# Reading a nanobody interface, one mutation at a time

The target is an alpha-D-phosphohexomutase C-terminal domain-containing protein from a Candidatus Bathyarchaeota archaeon; the sequence may cover just one domain.

Target: MDPKLLSEGLEKIVGKNSTTDSTYGLRVSSEDSWVLVRESGTEPVLRVTAESKRPSVAGRIVKDTLALISRVLKGRT

Starting nanobody: EVQLVESGGGLVQPGGSLRLSCVGSGRTDGILFTGWYRQAPGQEPEFLARIEADGSTDYADSVKGRFTISRDLAKSTVYLQMDYLKPEDTAVYYCNALFSRQPILAWGQGTQVTVSS

Structure prediction before any mutation:
């Protein structure tokens, strides 16, 4: 999975003035919302977690992140 | 928790065929897609094929016409039929699936395919 494509997509999903931290997975944060895409240390899985001051926004971030992962995993997008 | 297990790999001669299986167990509801990838030693993983929740499929150009992805929803199983195999198809083959409910992207352990005379 291309980490640059993933981070660029997450920044668009979270919105303007977001910051990106790749220390423990890929975390993109704004004032009101954040998303984390992280590998499990013990299982062959990639987890997506999002929070927002508004629950509907967190749900949208999760949906958009899953769609982004789908596109990036094809390796041609 | 969900688990994916690949099977069906093995040794086959050039021009031969294999069918791989990816069996899901645990909480398999909310699946968005299942895909097949391969990785040869020293190479990056390569996308091969994907089947979406609605049944639509997509293939990498390198395998179009030779590989076919299909599924049996009752058995929670996705298949990769591989025909006209070539030595360059030698790799470890992995399946993955994206689950919206958890949400997670999960992989299987891999199955070795070796194409050699």
């Amino acid at each position: 999975m291309d980490p640059k494509l993933l981070s660029e997509g997450l920044e668009k999903i979270v919105g303007k003035n977001s910051t990106t931290d790749s220390t423990y997975g890929l975390r993109v944060s704004s004032e009101d919302s954040w998303v984390l895409v992280r590998e499990s240390g013990t299982e062959p899985v990639l987890r997506v977690t999002a929070e927002s001051k508004r629950p509907s926004v967190a749900g949208r971030i999760v949906k958009d992140t899953l769609a982004l992962i789908s596109r990036v995993l094809k390796g041609r997008t | 928790e969900v688990q994916l297990v690949e099977s069906g790999g093995g040794l086959v001669q050039p021009g031969g065929s294999l069918r791989l299986s990816c069996v899901g167990s645990g909480r398999t509801d909310g699946i968005l897609f299942t895909g097949w990838y391969r990785q040869a030693p020293g190479q990056e993983p390569e996308f091969l094929a994907r089947i979406e929740a609605d049944g639509s499929t997509d293939y990498a150009d390198s395998v179009k016409g030779r590989f076919t992805i299909s599924r049996d929803l009752a058995k929670s199983t996705v298949y990769l039929q591989m025909d006209y195999l070539k030595p360059e198809d030698t790799a470890v083959y992995y399946c993955n699936a994206l689950f919206s409910r958890q949400p997670i992207l999960a992989w299987g352990q891999g199955t070795q395919v070796t194409v050699s005379s």

The site combines a target strand (V45 to V48), the loop before it (E43, P44) and a helical face running from V62 to K74. All structures and binding effects here are computed and would need experiments to confirm them.

Each design mutates the incumbent, the best nanobody so far, which stays unless a replacement is announced. Numbering is sequential along each chain, not by an antibody scheme.

## Design 1: E52K

Problem: Nanobody E52, in CDR2, has no steady target contact. Is predicted binding impaired by E52K?

Solution: Yes, impaired. No reliable binding pose emerges. Reversing the charge may repel target K74.

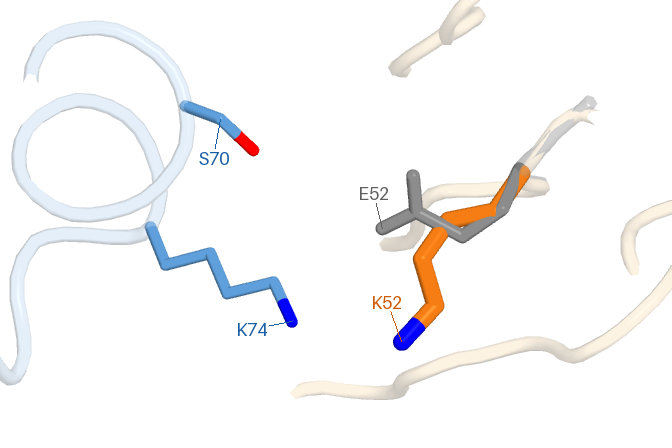
E52K overlaid on the incumbent's pose near S70 and K74, with the old side chain gray, the new orange and target residues blue. Each close-up shows one of several predicted models, with close polar atoms joined by dashes; some don't hold up in repeat predictions, and the text doesn't count them.

## Design 2: E52Q

Problem: E52Q neutralizes the same glutamate. Quick check on the prediction: gain, loss, or wash?

Solution: Loss. The placement is again uncertain. The negative charge may help even without a lasting contact.

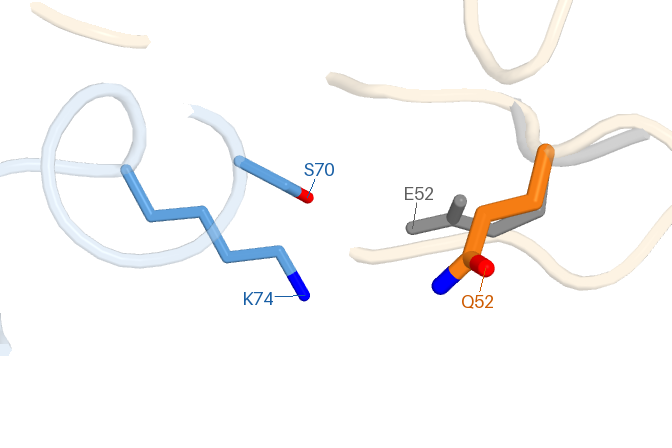
E52Q overlaid on the incumbent's pose near target S70 and K74.

## Design 3: L105V

Problem: CDR3's L105 pairs its backbone with target L46 and nestles against L46 and L73. Classify predicted binding after L105V as increased, decreased, or unchanged.

Solution: Decreased. The complex is not convincingly modelled. Valine, shorter and branched near the backbone, probably fits this hydrophobic spot poorly.

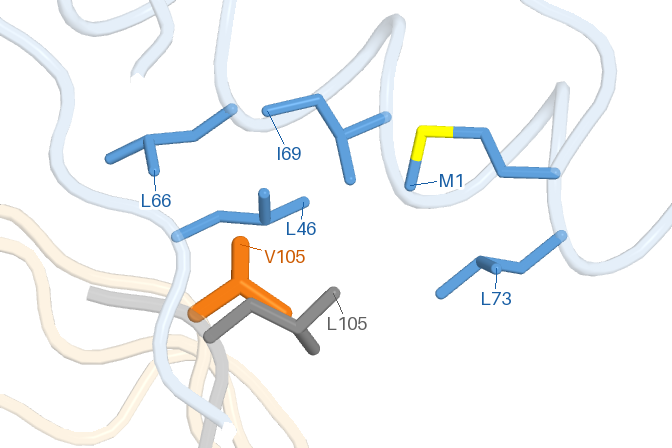
L105V with target M1, L46, L66, I69 and L73.

## Design 4: P103E

Problem: CDR3's P103 forms a backbone hydrogen bond with target V48 and touches V48, V62 and L66. Does P103E impair predicted binding?

Solution: Yes, it does. No dependable pose remains, plausibly because burying a charge among hydrophobic residues is costly.

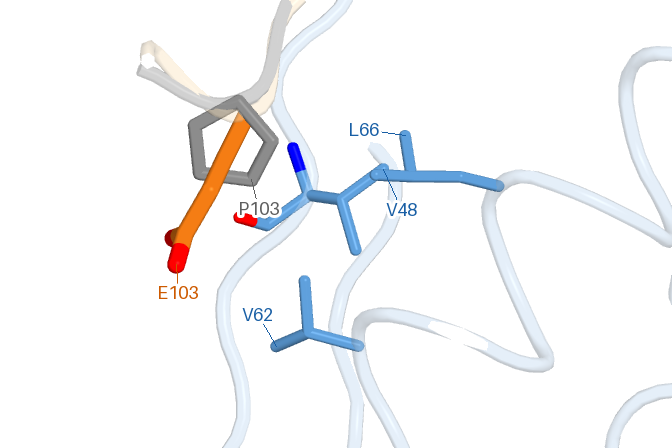
P103E with target V48, V62 and L66.

## Design 5: L98F

Problem: CDR3's L98 rests against target L66. Is modelled binding impaired by L98F?

Solution: Yes, impaired. The nanobody finds no clear placement. The rigid ring may be too bulky here.

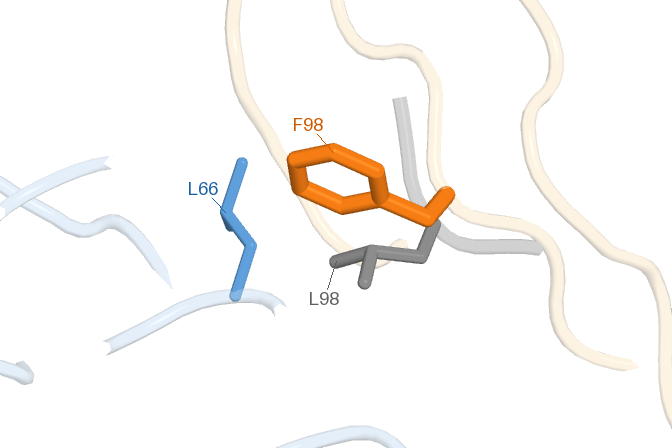
L98F overlaid on the incumbent's pose beside target L66.

## Design 6: D58H

Problem: CDR2's D58 lies against target K74 and forms a salt bridge with it. Is D58H a predicted gain, loss, or wash?

Solution: Loss. The pose becomes doubtful, perhaps because histidine cannot supply the negative charge.

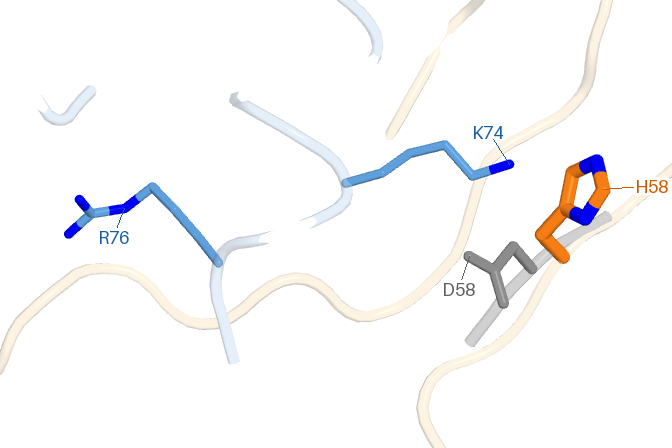
D58H with target K74 and R76.

## Design 7: S100I

Problem: CDR3's S100 only grazes target L66. Classify predicted binding after S100I as increased, decreased, or unchanged.

Solution: Decreased. No trustworthy pose results, and serine's slight contact does not explain why.

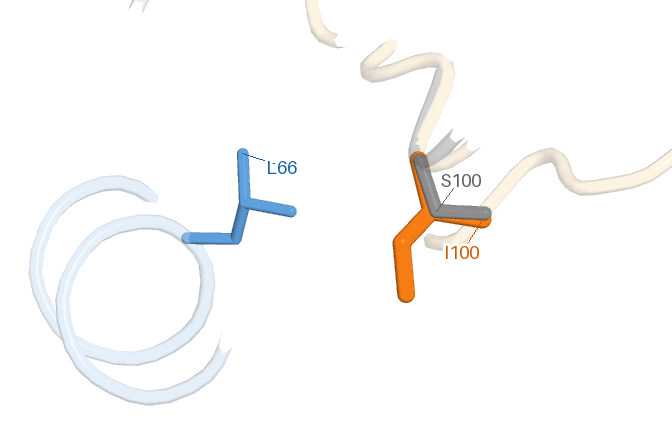
S100I beside target L66.

## Design 8: R50S

Problem: CDR2's R50 hydrogen-bonds to target S70's side chain and backbone and presses against S70 and K74, close to the lysine's positive charge. Does R50S impair predicted binding?

Solution: No, it improves it greatly, and this design becomes the incumbent. Serine just brushes K74, but nanobody E52 gains a salt bridge to that lysine, F33 now contacts it, and L98 reaches target I69. Relieving crowding and repulsion apparently outweighs the lost hydrogen bonds.

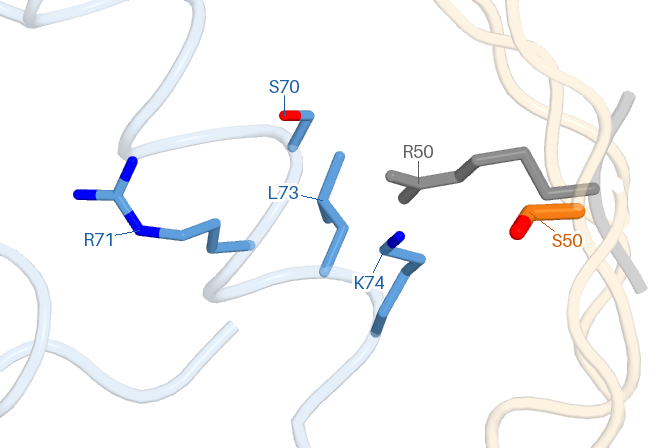
R50S with target S70, R71, L73 and K74.

## Design 9: D58Y

Problem: In this incumbent, nanobody D58 leans on target K74. Is predicted binding impaired by D58Y?

Solution: Yes, impaired. Tyrosine hardly meets K74. As with histidine, losing the acid near a lysine is the likely cost.

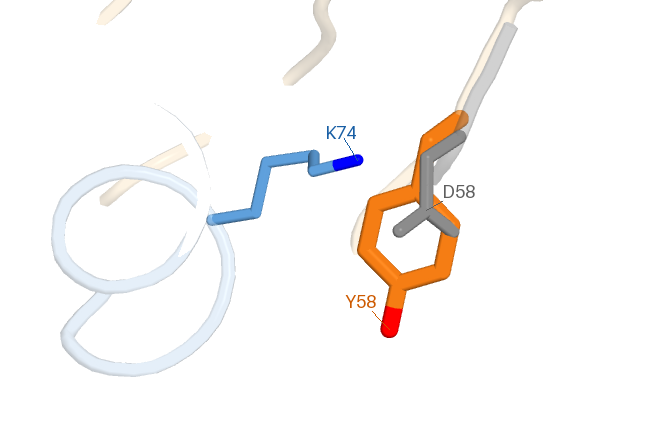
D58Y beside target K74.

## Design 10: E52Q

Problem: Nanobody E52 now has its salt bridge to target K74. Is E52Q in this setting a predicted gain, loss, or wash?

Solution: Loss. Glutamine only skims K74, although nanobody W107 picks up contact with target P44. The similar shapes of glutamine and glutamate suggest that charge is what counts.

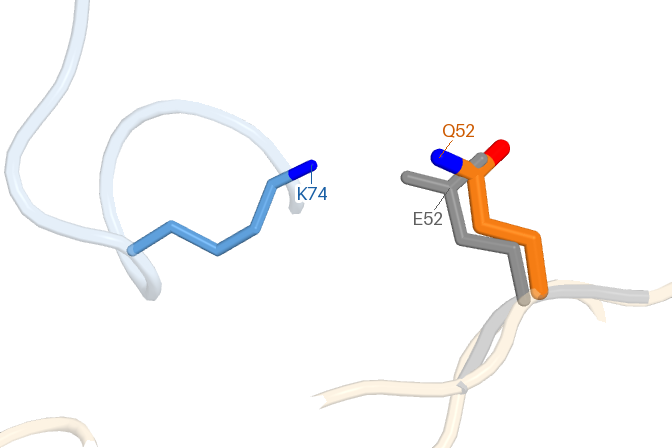
E52Q beside target K74.

## Design 11: P103A

Problem: Nanobody P103 still bonds to target V48's backbone and touches V48, V62 and L66. Classify predicted binding after P103A as increased, decreased, or unchanged.

Solution: Increased, making this the incumbent. Alanine keeps the bond and contact with V48 but releases V62 and L66, while nanobody L98 loses target I69. Fewer contacts do not explain a gain; perhaps dropping proline's ring lets the backbone pair more comfortably.

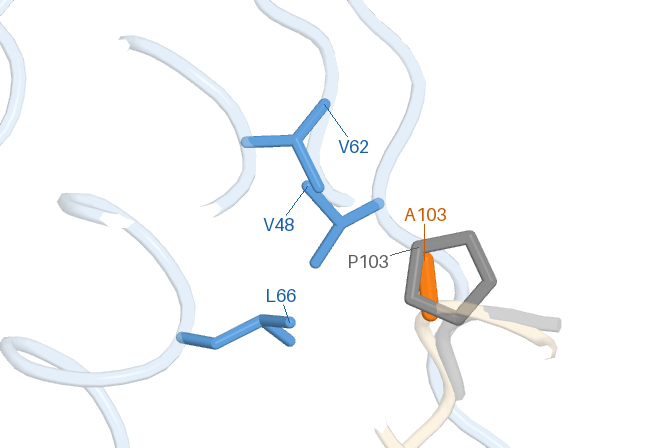
P103A with target V48, V62 and L66.

## Design 12: N96L

Problem: CDR3's N96 lightly brushes target L73. Does N96L impair predicted binding?

Solution: No, it is left about the same, and the incumbent stays. Leucine is just as peripheral, which may explain the indifference. Nanobody Y37 regains a hydrogen bond to L73's backbone, present at the start, without evident benefit.

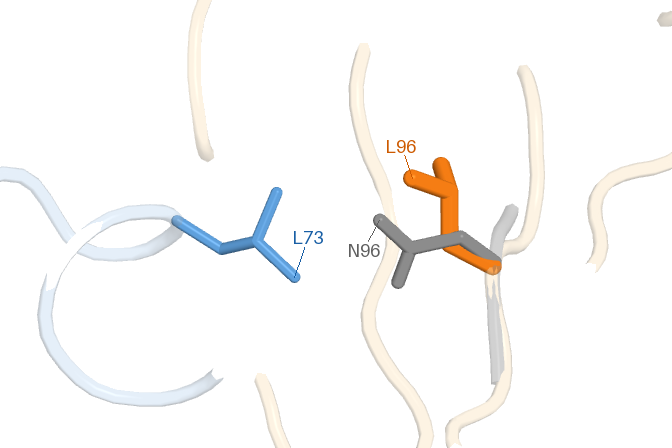
N96L beside target L73.

## Design 13: S50L

Problem: Nanobody S50 makes only glancing contact with target K74. Is predicted binding impaired by S50L?

Solution: Yes, severely. Leucine settles against K74, and nanobody F33 loses its contact there. Since leucine is uncharged, bulk itself seems harmful at this position, as it may have been with arginine.

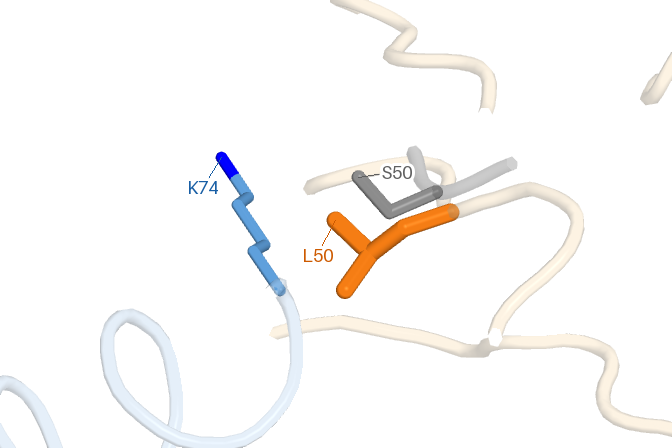
S50L beside target K74.

## Design 14: A106D

Problem: CDR3's A106 grazes target P44 and V45. Is A106D a predicted gain, loss, or wash?

Solution: A large loss, with no credible pose. Aspartate may disturb the strand pairing on either side and suits these nonpolar neighbours poorly.

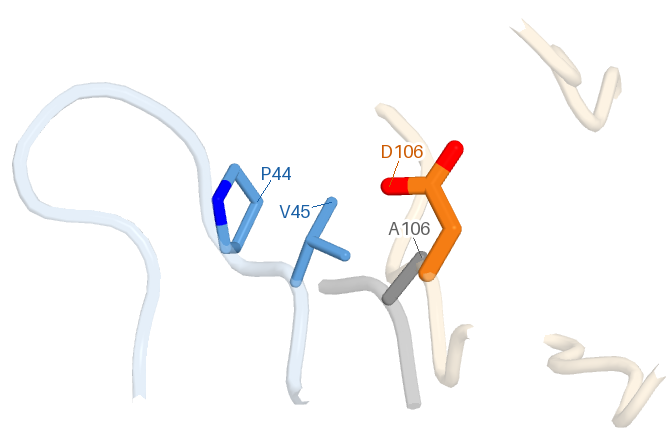
A106D with target P44 and V45.

## Design 15: S100V

Problem: Nanobody S100 remains at the fringe of target L66. Classify predicted binding after S100V as increased, decreased, or unchanged.

Solution: Essentially unchanged, so the incumbent stays. Valine also just skims L66, though nanobody L98 and I104 gain contact with target I69 and V45, respectively. Neither hydrophobic replacement helps here, though isoleucine was tried on a different incumbent.

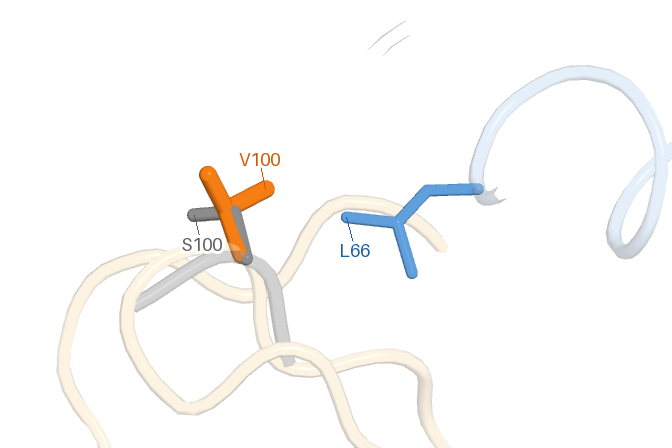
S100V beside target L66.

## Design 16: F99D

Problem: CDR3's F99 has no lasting contact with the target. Does F99D impair predicted binding?

Solution: No, it improves it, giving a new incumbent. Aspartate makes no steady contact either, but nanobody Y37 bonds to target L73's backbone, L98 meets I69 and I104 meets V45. These contacts also appeared in neutral designs, so the cause is unclear; an effect on loop shape is possible.

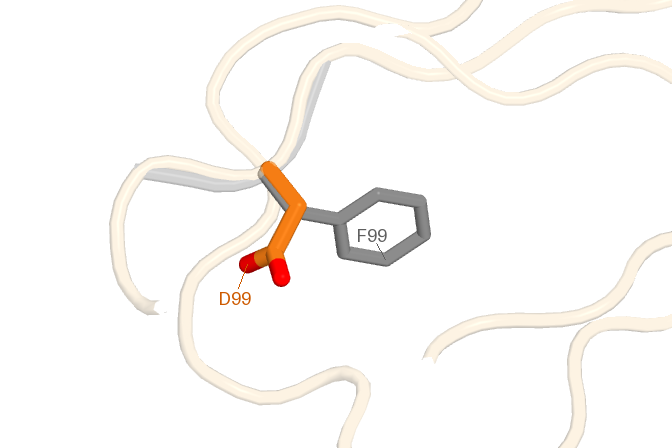
F99D, with no target residue close enough to be drawn.

## Design 17: L105I

Problem: Nanobody L105 pairs with target L46's backbone and touches L46 and L73. Is predicted binding impaired by L105I?

Solution: Yes, impaired. Isoleucine keeps L46 but trades L73 for L66 and I69. Nanobody W107 gains target L73, while F33 and Y37 lose interactions with it and L32 loses L66. As with valine, branching near the backbone seems to fit badly.

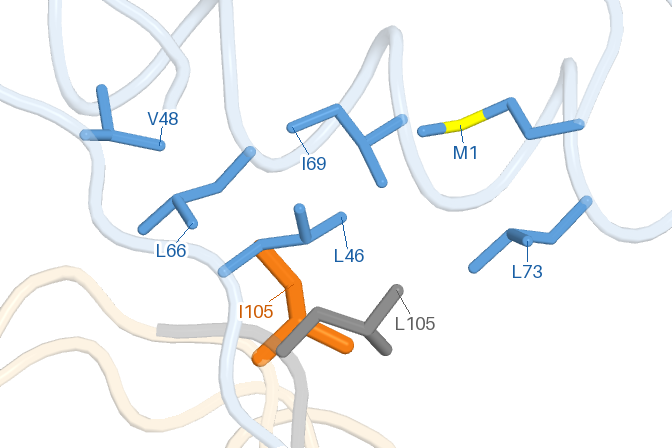
L105I with target M1, L46, V48, L66, I69 and L73.

## Design 18: A103G

Problem: Nanobody A103 touches target V48 and bonds to its backbone. Is A103G a predicted gain, loss, or wash?

Solution: A large loss. Only the backbone bond survives there. Nanobody L32 loses target L66, and F33 loses S70 and L73. New hydrogen bonds (nanobody S50 to K74, Y59 to R76) and W107's contact with L73 do not compensate. Alanine's methyl probably both anchors and stiffens this segment.

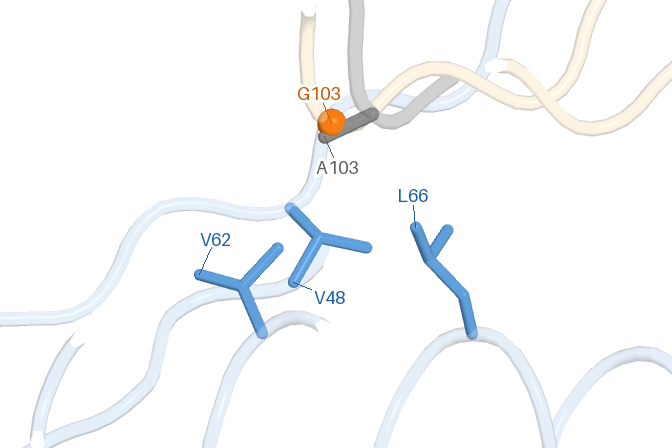
A103G with target V48, V62 and L66.

## The final incumbent

The best design carries R50S, F99D and P103A. Its predicted binding is far better than the starting nanobody's, and its interface is modelled with confidence.

Final nanobody: EVQLVESGGGLVQPGGSLRLSCVGSGRTDGILFTGWYRQAPGQEPEFLASIEADGSTDYADSVKGRFTISRDLAKSTVYLQMDYLKPEDTAVYYCNALDSRQAILAWGQGTQVTVSS

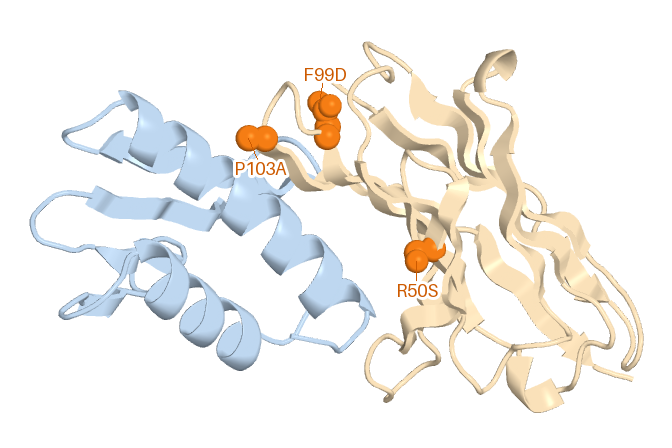
The final complex, with the target pale blue, the nanobody pale orange and side chains that differ from the start as orange spheres.

## What this target wants

The predictions favor a nanobody that pairs with the target strand, through backbone bonds from A103 to V48, L105 to L46 and W107 to P44. Alanine does best among the residues tried at 103, and leucine at 105. Nanobody L32, F33, Y37 and L98 cover the helix, and I104 rests on the strand, though of these only L98 was varied.

Around target K74, the predictions favor space and negative charge: a small serine at nanobody position 50 and acids at 52 and 58, with D58 also bridging to target R76 in the final model. Aspartate is preferred to phenylalanine at 99, while the hydrophobic replacements at 96 and 100 offer no gain.

They disfavor bulk at 50, losing either acid, phenylalanine at 98, glycine or glutamate at 103, valine or isoleucine at 105, and aspartate at 106.